# Fitting an antibody to a basic surface of CinA

A surface rich in lysine and arginine poses a chemical problem: its long, flexible, positively charged side chains are well solvated, and a binder must replace the water it strips from them. The site here, on the C-terminal domain of CinA type S from *Klebsiella pneumoniae*, spreads such residues across a helix, loops and strands, among small alanines. All structures and effects on binding below are predictions and may be mistaken.

Target sequence: MTDSELMQLSEKIGRALKARGATVTTAESCTGGWIAKAITDIAGSSAWFERGFVTYSNEAKSQMIGVSEATLRDNGAVSEPVVVEMAIGALRAARADYAISVAASPGRMAAASKSRSARYGSASPA

Starting antibody Fv: VH: EVQLQQSGAEVVRSGASVKLSCTASGFTLKDFTMHWVKQRPEKGLEWIGWIDKDGDTEYVPKFQGKATMTADTSSNTAYLQLSSLTSEDTAVYYCNAILLRAGRLYDYWGQGTLVTVSA VL: DIVMTQSQKFMSTSVGDRVSITCKASQNVDEDLAWYQQKPGQSPKLMIYSASIRYTGVPDRFTGSGSGTDFTLTISNMQSEDLADYFCQQALTERFTFGAGTKLELK

Predicted complex (target, then binder):
Amino acid sequence: MTDSELMQLSEKIGRALKARGATVTTAESCTGGWIAKAITDIAGSSAWFERGFVTYSNEAKSQMIGVSEATLRDNGAVSEPVVVEMAIGALRAARADYAISVAASPGRMAAASKSRSARYGSASPA
Amino acid sequence: EVQLQQSGAEVVRSGASVKLSCTASGFTLKDFTMHWVKQRPEKGLEWIGWIDKDGDTEYVPKFQGKATMTADTSSNTAYLQLSSLTSEDTAVYYCNAILLRAGRLYDYWGQGTLVTVSA
Amino acid sequence: DIVMTQSQKFMSTSVGDRVSITCKASQNVDEDLAWYQQKPGQSPKLMIYSASIRYTGVPDRFTGSGSGTDFTLTISNMQSEDLADYFCQQALTERFTFGAGTKLELK
Repeated sequence: MTDSELMQLSEKIGRALKARGATVTTAESCTGGWIAKAITDIAGSSAWFERGFVTYSNEAKSQMIGVSEATLRDNGAVSEPVVVEMAIGALRAARADYAISVAASPGRMAAASKSRSARYGSASPA
Repeated sequence: EVQLQQSGAEVVRSGASVKLSCTASGFTLKDFTMHWVKQRPEKGLEWIGWIDKDGDTEYVPKFQGKATMTADTSSNTAYLQLSSLTSEDTAVYYCNAILLRAGRLYDYWGQGTLVTVSA
Repeated sequence: DIVMTQSQKFMSTSVGDRVSITCKASQNVDEDLAWYQQKPGQSPKLMIYSASIRYTGVPDRFTGSGSGTDFTLTISNMQSEDLADYFCQQALTERFTFGAGTKLELK
């Protein structure tokens, strides 16, 4: 994917959020903040993106966005259960309408998740 | 108490332009995105486009050049201008304010404005 | 743009019936699907958003289901005030699209 294609995709996502008056946040581990960068590369992105979370250590995931220590211990930091909790935690901490989470380790593994606030506002899974 | 009040019905000549208004009362349009929807008699709903809080717009391609959306936050009013009117433009036009905030969707509709294009 | 197809334009029903209205998207829209009700001379009213979430004030006899491309609005215990046109609408992309509508009529 070229930088131009990525920028076009990010712009389309932003316009979809504008259409519904919605915001997005991010929770990233070991990506260098790449997702937040792709979002903020779009001029005017402050209209749908106010903040993102970049956490590296397990302690940071727990303290900043509320990933449970048991989930980290039982599944490892790069796992689907962890990225689900990262997305939910970021959603709550940022008071955003959508959240995207990604976790990776040096050398290869990645996991990703998305979540939306409408679900947790009604006590539904996001 | 929350309302979107649209301007009254219009009868206009083919080839002319018309500007419709949609004014919010009981709330401010500040963070809302305003959508416009066309409905011809006994037809379905046809989405035209939106204008957001920053004045940015999106249009369906068939309405580019036909429709122009603007907003005036000081008067809490959004506008839809239709140009080069033809009989195909005879329809009811709705404004629809949308906001998703803190997990709650706000979806407000105006009462509609009938535009009739005469030969 | 994403085409929304409601294959049945008309449905005949009776009070008390269980009615299911279907909607198919031309491509995946996740759960970003809304259902609108419209009665003659009235503006559309949002019934369901995010495929399954009832809007404020909507009776619990209205339920939405589905994800991806196939969606259903179900009305249990049909009431006379439920006779209306029903439109699905995708809200995934920057350009919303509506289905052509399904009109519920008394048998």

Numbering is sequential along each chain, not by an antibody scheme. Binder residues are marked VH or VL, and unmarked residues belong to the target.

In the starting model, VH Asp52, Asp56 and Glu58 form salt bridges with the target's helical Arg15 and Lys18, while VH Trp50 and VL Phe96 cover Ala19. CDR-H3 and the light chain surround Arg20. This design is the first lead, and each mutant is built from and compared with the current lead.

## 1. CDR-L3

VL L92I + T93N ranks about level with the starting design, which stays the lead. VL Leu92 hydrogen-bonds to Arg20 through its backbone, whereas the isoleucine only grazes Ala16 and Arg20. VL position 93 touches the helix lightly with either side chain. Elsewhere, VH Leu99 gains packing on Gly21 and VH His35 loses it on Ala19, so small changes may cancel.

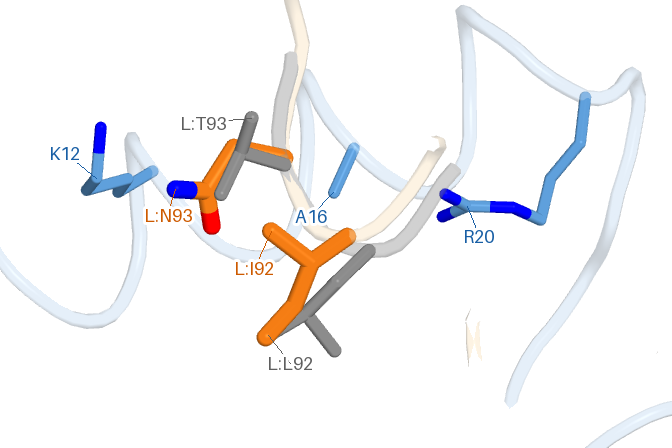
VL L92I + T93N near target Lys12, Ala16 and Arg20, with old side chains gray, new ones orange and target residues blue. Throughout, dashed lines are the polar contacts of just the one model drawn; some don't hold up in repeat predictions, and the text doesn't count them.

## 2. CDR-H3 and CDR-L2

VH L100R + VL S50T scores above the start and becomes the current lead. VH Arg100 keeps the leucine's backbone hydrogen bond with Arg20 and adds one with Gly21. It still packs on Ala22 and Asp97, though no longer on Tyr98. VL position 50 brushes Arg116 before and after. The extra backbone pairing is a plausible source of the gain, but neither substitution is tested alone.

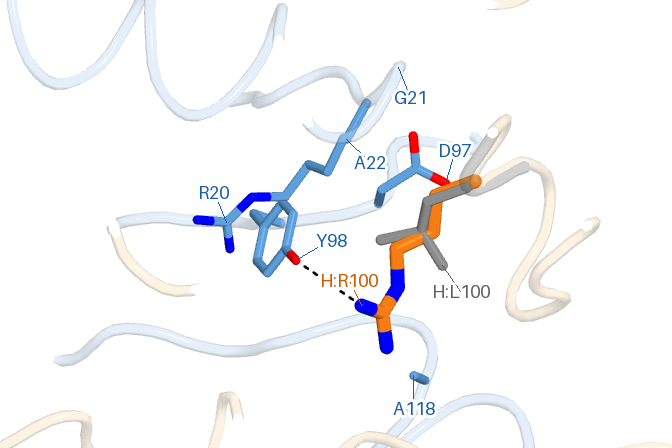
VH L100R beside target Arg20, Gly21, Ala22, Asp97 and Tyr98.

## 3. CDR-H2 and CDR-L2

VH D56Y + VL I53N ranks far lower than the lead and is dropped. The model cannot place this mutant reliably, so only the old contacts can guide us. VH Asp56 bridges both Arg15 and Lys18, which a neutral tyrosine cannot do. VL Ile53 has no stable contact, making the lost charge the likelier cause.

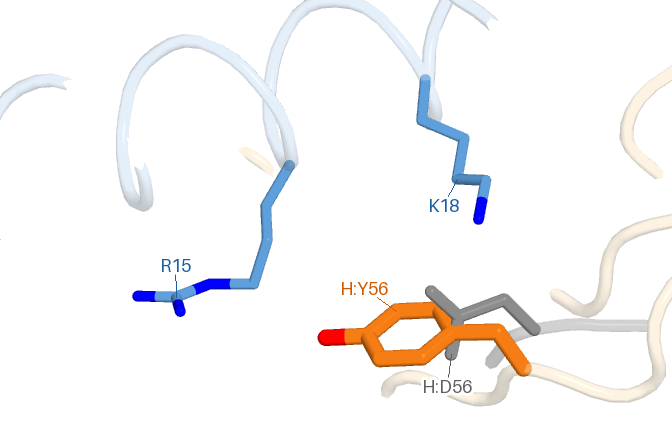
VH D56Y with target Arg15 and Lys18.

## 4. CDR-H2, CDR-H3 and CDR-L3

By the model, VH D56A + VH L99M + VL T93S is much less likely to bind, and the lead stands. VH Ala56 loses both salt bridges and makes no lasting contact, while the other two positions remain peripheral. Since a small replacement fares badly too, missing charge explains mutants 3 and 4 better than bulk does.

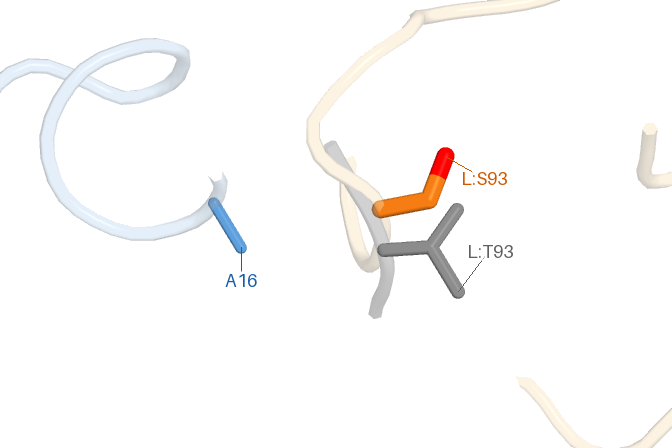
VL T93S next to target Ala16.

## 5. CDR-H3 and CDR-L3

VH R101H + VL F96D comes out far behind in the prediction and is discarded. VH position 101 only skims Asp97 either way. VL Phe96, however, packs on Ala19, and the aspartate loses that contact. Even on a basic target, a carboxylate is probably a poor replacement for a ring that covers a methyl group.

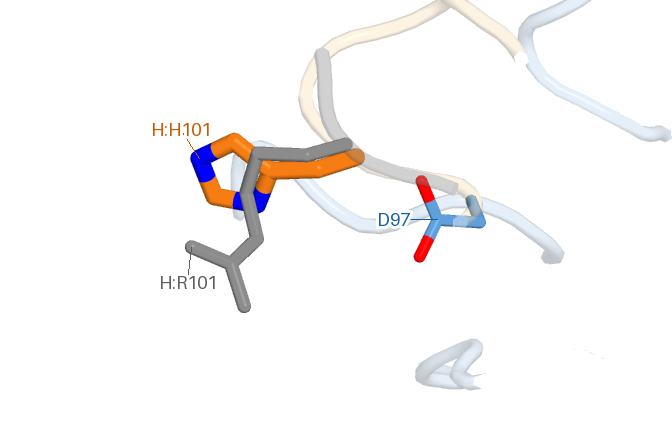
VH R101H near target Asp97.

## 6. The three heavy-chain loops

VH T28L + K53G + Y106F scores far below the lead, which is kept. VH positions 28 and 106 make no sustained target contact before or after. VH Lys53 donates a hydrogen bond to the backbone of Ala47, and glycine removes it. Glycine might also loosen CDR-H2, but the contacts only partly explain so large a drop.

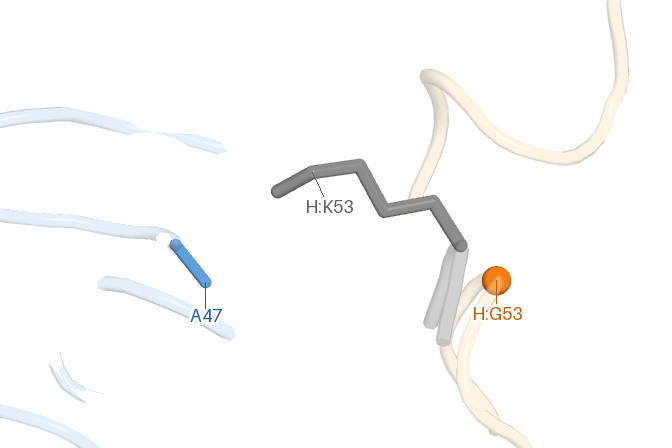
VH K53G with target Ala47.

## 7. CDR-H2 and CDR-H3

VH D54Y + I98L is computed to be unfavorable and is not retained. VH Tyr54 packs on Ala47, where the aspartate only grazed Ala47 and Lys18. VH Leu98 packs on Arg20 as the isoleucine did, and VH Arg100 loses its backbone bond with Arg20. Removing negative charge near Lys18 could matter, but the contacts give no clear cause.

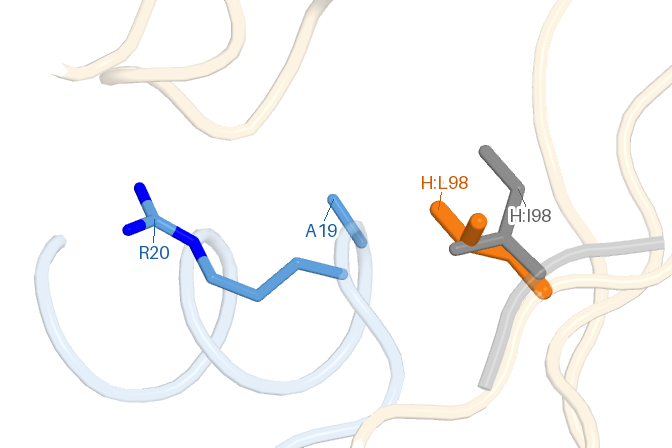
VH I98L beside target Ala19 and Arg20.

## 8. CDR-L1 and CDR-L3

VL D32E + L92F ranks higher and takes over as the current lead. One methylene longer than aspartate, VL Glu32 keeps the salt bridge with Arg20, packs against it and hydrogen-bonds to Tyr98. VL Phe92 preserves the backbone bond to Arg20, and VL Tyr49 gains packing on Tyr120. The glutamate's reach may explain the gain, although the substitutions are not separated. VH Arg100 again loses its backbone bond with Arg20, so that bond seems dispensable.

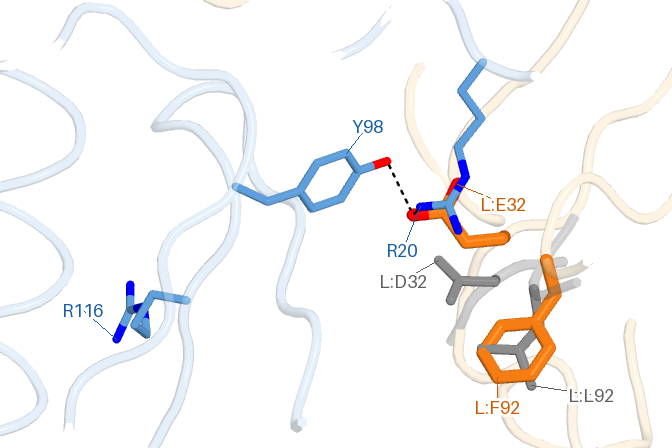
VL D32E + L92F with target Arg20, Tyr98 and Arg116.

## 9. CDR-H2, CDR-L1 and the VL framework

VH D52P + VL D30T + VL Y49L falls far behind in the prediction, leaving the lead unchanged. No dependable bound arrangement emerges. In the lead, VH Asp52 packs and pairs with Lys18, VL Tyr49 lies against Tyr120, and VL Asp30 has no steady partner. Proline removes a charge and constrains the backbone, making it the chief suspect, though the lost ring may contribute.

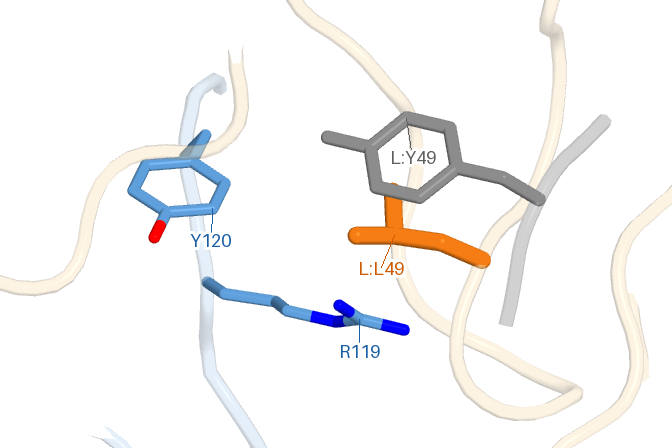
VL Y49L near target Arg119 and Tyr120.

## 10. CDR-H3

VH R101N + A102Q + R104I comes out ahead in the prediction and is the new lead. VH Ala102 has only glancing contacts, but the glutamine packs on Arg95 and its backbone hydrogen-bonds to Asp97 and Ser117. VH Gly103 gains a backbone bond to Asp97, while light-chain packing on Tyr120 disappears. VH positions 101 and 104 stay marginal. Both a better-seated loop and less positive charge facing a basic surface could help.

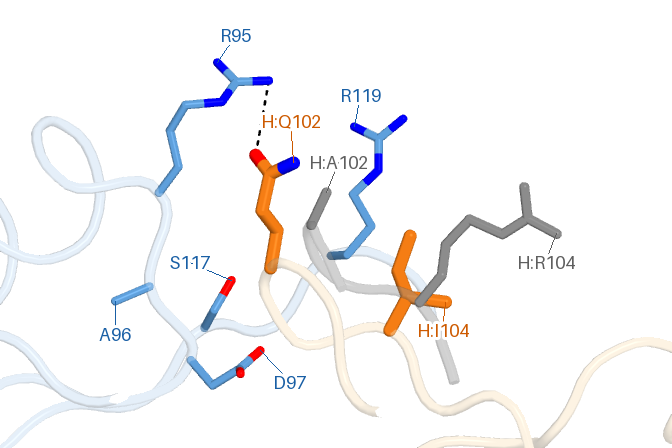
VH A102Q + R104I with target Arg95, Asp97, Ser117 and Arg119.

## 11. CDR-L1 and CDR-L2

VL E31D + T50Y scores about the same as the lead and is not adopted. VL Asp31 turns a faint contact with Arg116 into a salt bridge. VL Tyr50 keeps the threonine's packing on Arg116 and adds packing and a hydrogen bond with Tyr98. Meanwhile, VH Arg100 bonds to the backbone of Arg20 but brings the two positive charges close, which may offset the gains. More contacts need not mean stronger predicted binding.

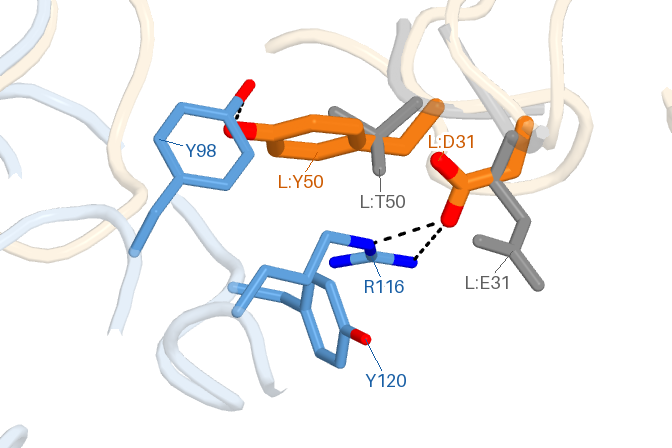
VL E31D + T50Y beside target Tyr98, Arg116 and Tyr120.

## 12. CDR-H2 and CDR-H3

VH D56K + G103V is far less likely to bind, by the model, and is set aside. Its position on the target is uncertain. VH Lys56 would put a positive charge where aspartate pairs with Arg15 and Lys18. VH Val103 would add a branched side chain where glycine's backbone bonds to Asp97. Either could be damaging.

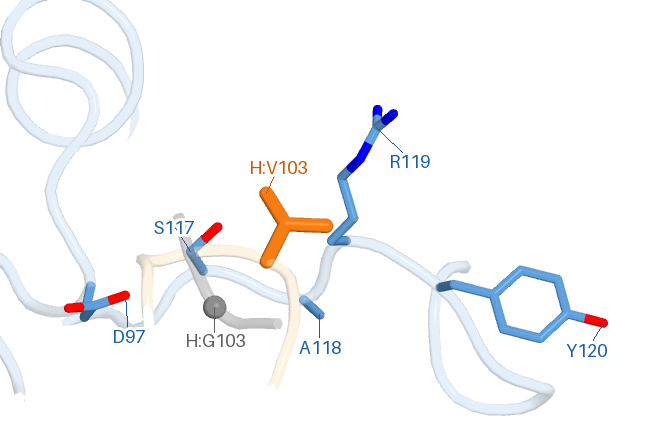
VH G103V laid onto the lead's pose, near target Asp97, Ser117, Ala118, Arg119 and Tyr120.

## 13. CDR-H3

VH R100K + G103A ranks lower, so the lead holds. VH Lys100 keeps the backbone bond with Gly21 and packs on Ala22 and Asp97, but lacks the arginine's packing on Arg20 and hydrogen bond to Tyr98. VH Ala103 packs on Arg116 and Ser117 but loses the bond to Asp97. Both conservative substitutions thus give up a polar contact, and either may account for the decline.

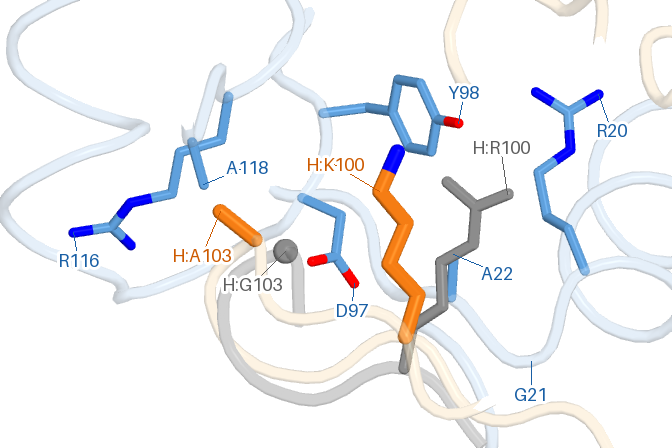
VH R100K + G103A with target Arg20, Gly21, Ala22, Asp97, Tyr98 and Arg116.

## 14. CDR-H3 and CDR-L3

VH G103Q + VL T93M scores well below the lead and goes no further. VH Gln103 packs on Ala118 but forfeits the bond to Asp97, and VH Arg100 no longer packs on Arg20. VL Met93 only brushes the helix, much like threonine. Together with the valine and alanine mutants, this suggests that the loop needs glycine's small size or backbone freedom, although none isolates the position.

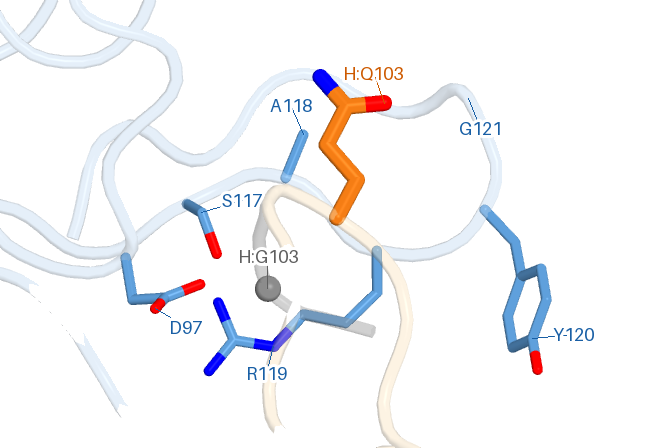
VH G103Q among target Asp97, Ser117, Ala118, Arg119 and Tyr120.

## 15. CDR-L1 and CDR-L3

VL E31W + E32W + E94Q is computed to be strongly unfavorable and is not carried forward. VL Trp31 packs on Tyr98 and the Lys114–Arg116 stretch, and VL Trp32 on Arg20, Ala22 and Tyr98. However, the salt bridges from VL Glu32 to Arg20 and VL Glu94 to Lys12 vanish. The antibody shifts, and VH Arg100 pairs with Asp97 while losing its Arg20 and Tyr98 contacts. Added aromatic surface apparently cannot make up for the lost charges and altered fit.

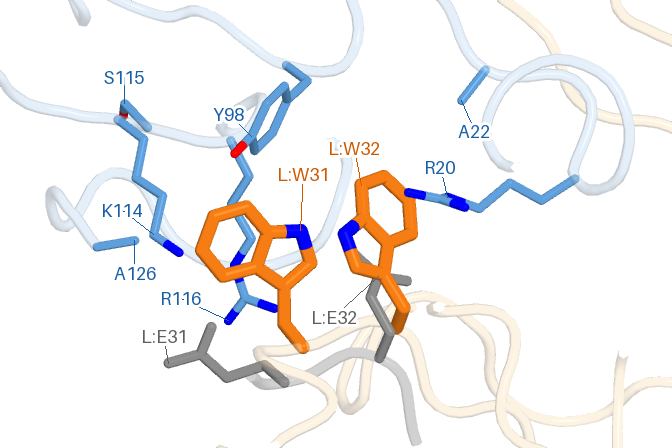
VL E31W + E32W against target Arg20, Ala22, Tyr98, Lys114 and Arg116.

## What the predictions favor

The best design is mutant 10, which ranks far higher than the start and has a confidently modelled interface. It carries VH L100R + R101N + A102Q + R104I and VL D32E + S50T + L92F.

Final sequence: VH: EVQLQQSGAEVVRSGASVKLSCTASGFTLKDFTMHWVKQRPEKGLEWIGWIDKDGDTEYVPKFQGKATMTADTSSNTAYLQLSSLTSEDTAVYYCNAILRNQGILYDYWGQGTLVTVSA VL: DIVMTQSQKFMSTSVGDRVSITCKASQNVDEELAWYQQKPGQSPKLMIYTASIRYTGVPDRFTGSGSGTDFTLTISNMQSEDLADYFCQQAFTERFTFGAGTKLELK

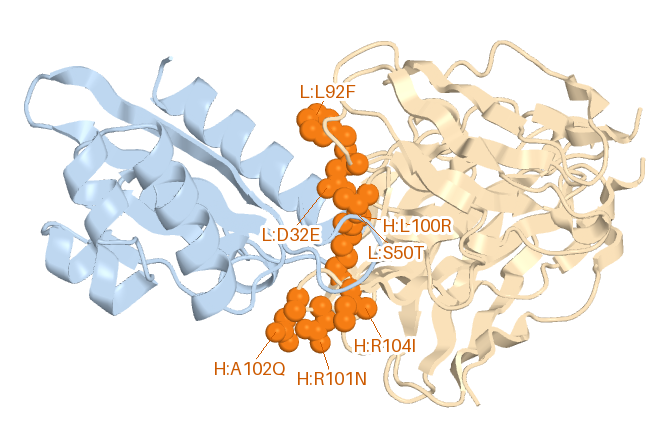
The final complex, with the target pale blue, the binder pale orange and side chains that differ from the start as orange spheres.

Because substitutions were made in groups, preferences at single positions are inferences. Along the helix, the predictions favor carboxylates: VH Asp56 most consistently, with VH Asp52 and Glu58, facing Arg15 and Lys18, and VL Glu94 facing Lys12. Ala19 suits a nonpolar cover from VH Trp50 and VL Phe96.

Arg20 is best served by the long acidic side chain of VL Glu32, packing from VH Ile98, and the backbone of VL Ala91 and Phe92. In CDR-H3, the favored pattern is VH Arg100 reaching Gly21 and Tyr98, VH Gln102 lying against Arg95, and VH Gly103 bringing its backbone to Asp97.

The predictions argue against neutralizing or reversing the paired acids, putting charge against Ala19, stripping the side chain from VH Lys53, adding one at VH Gly103, or trading salt bridges for aromatic bulk.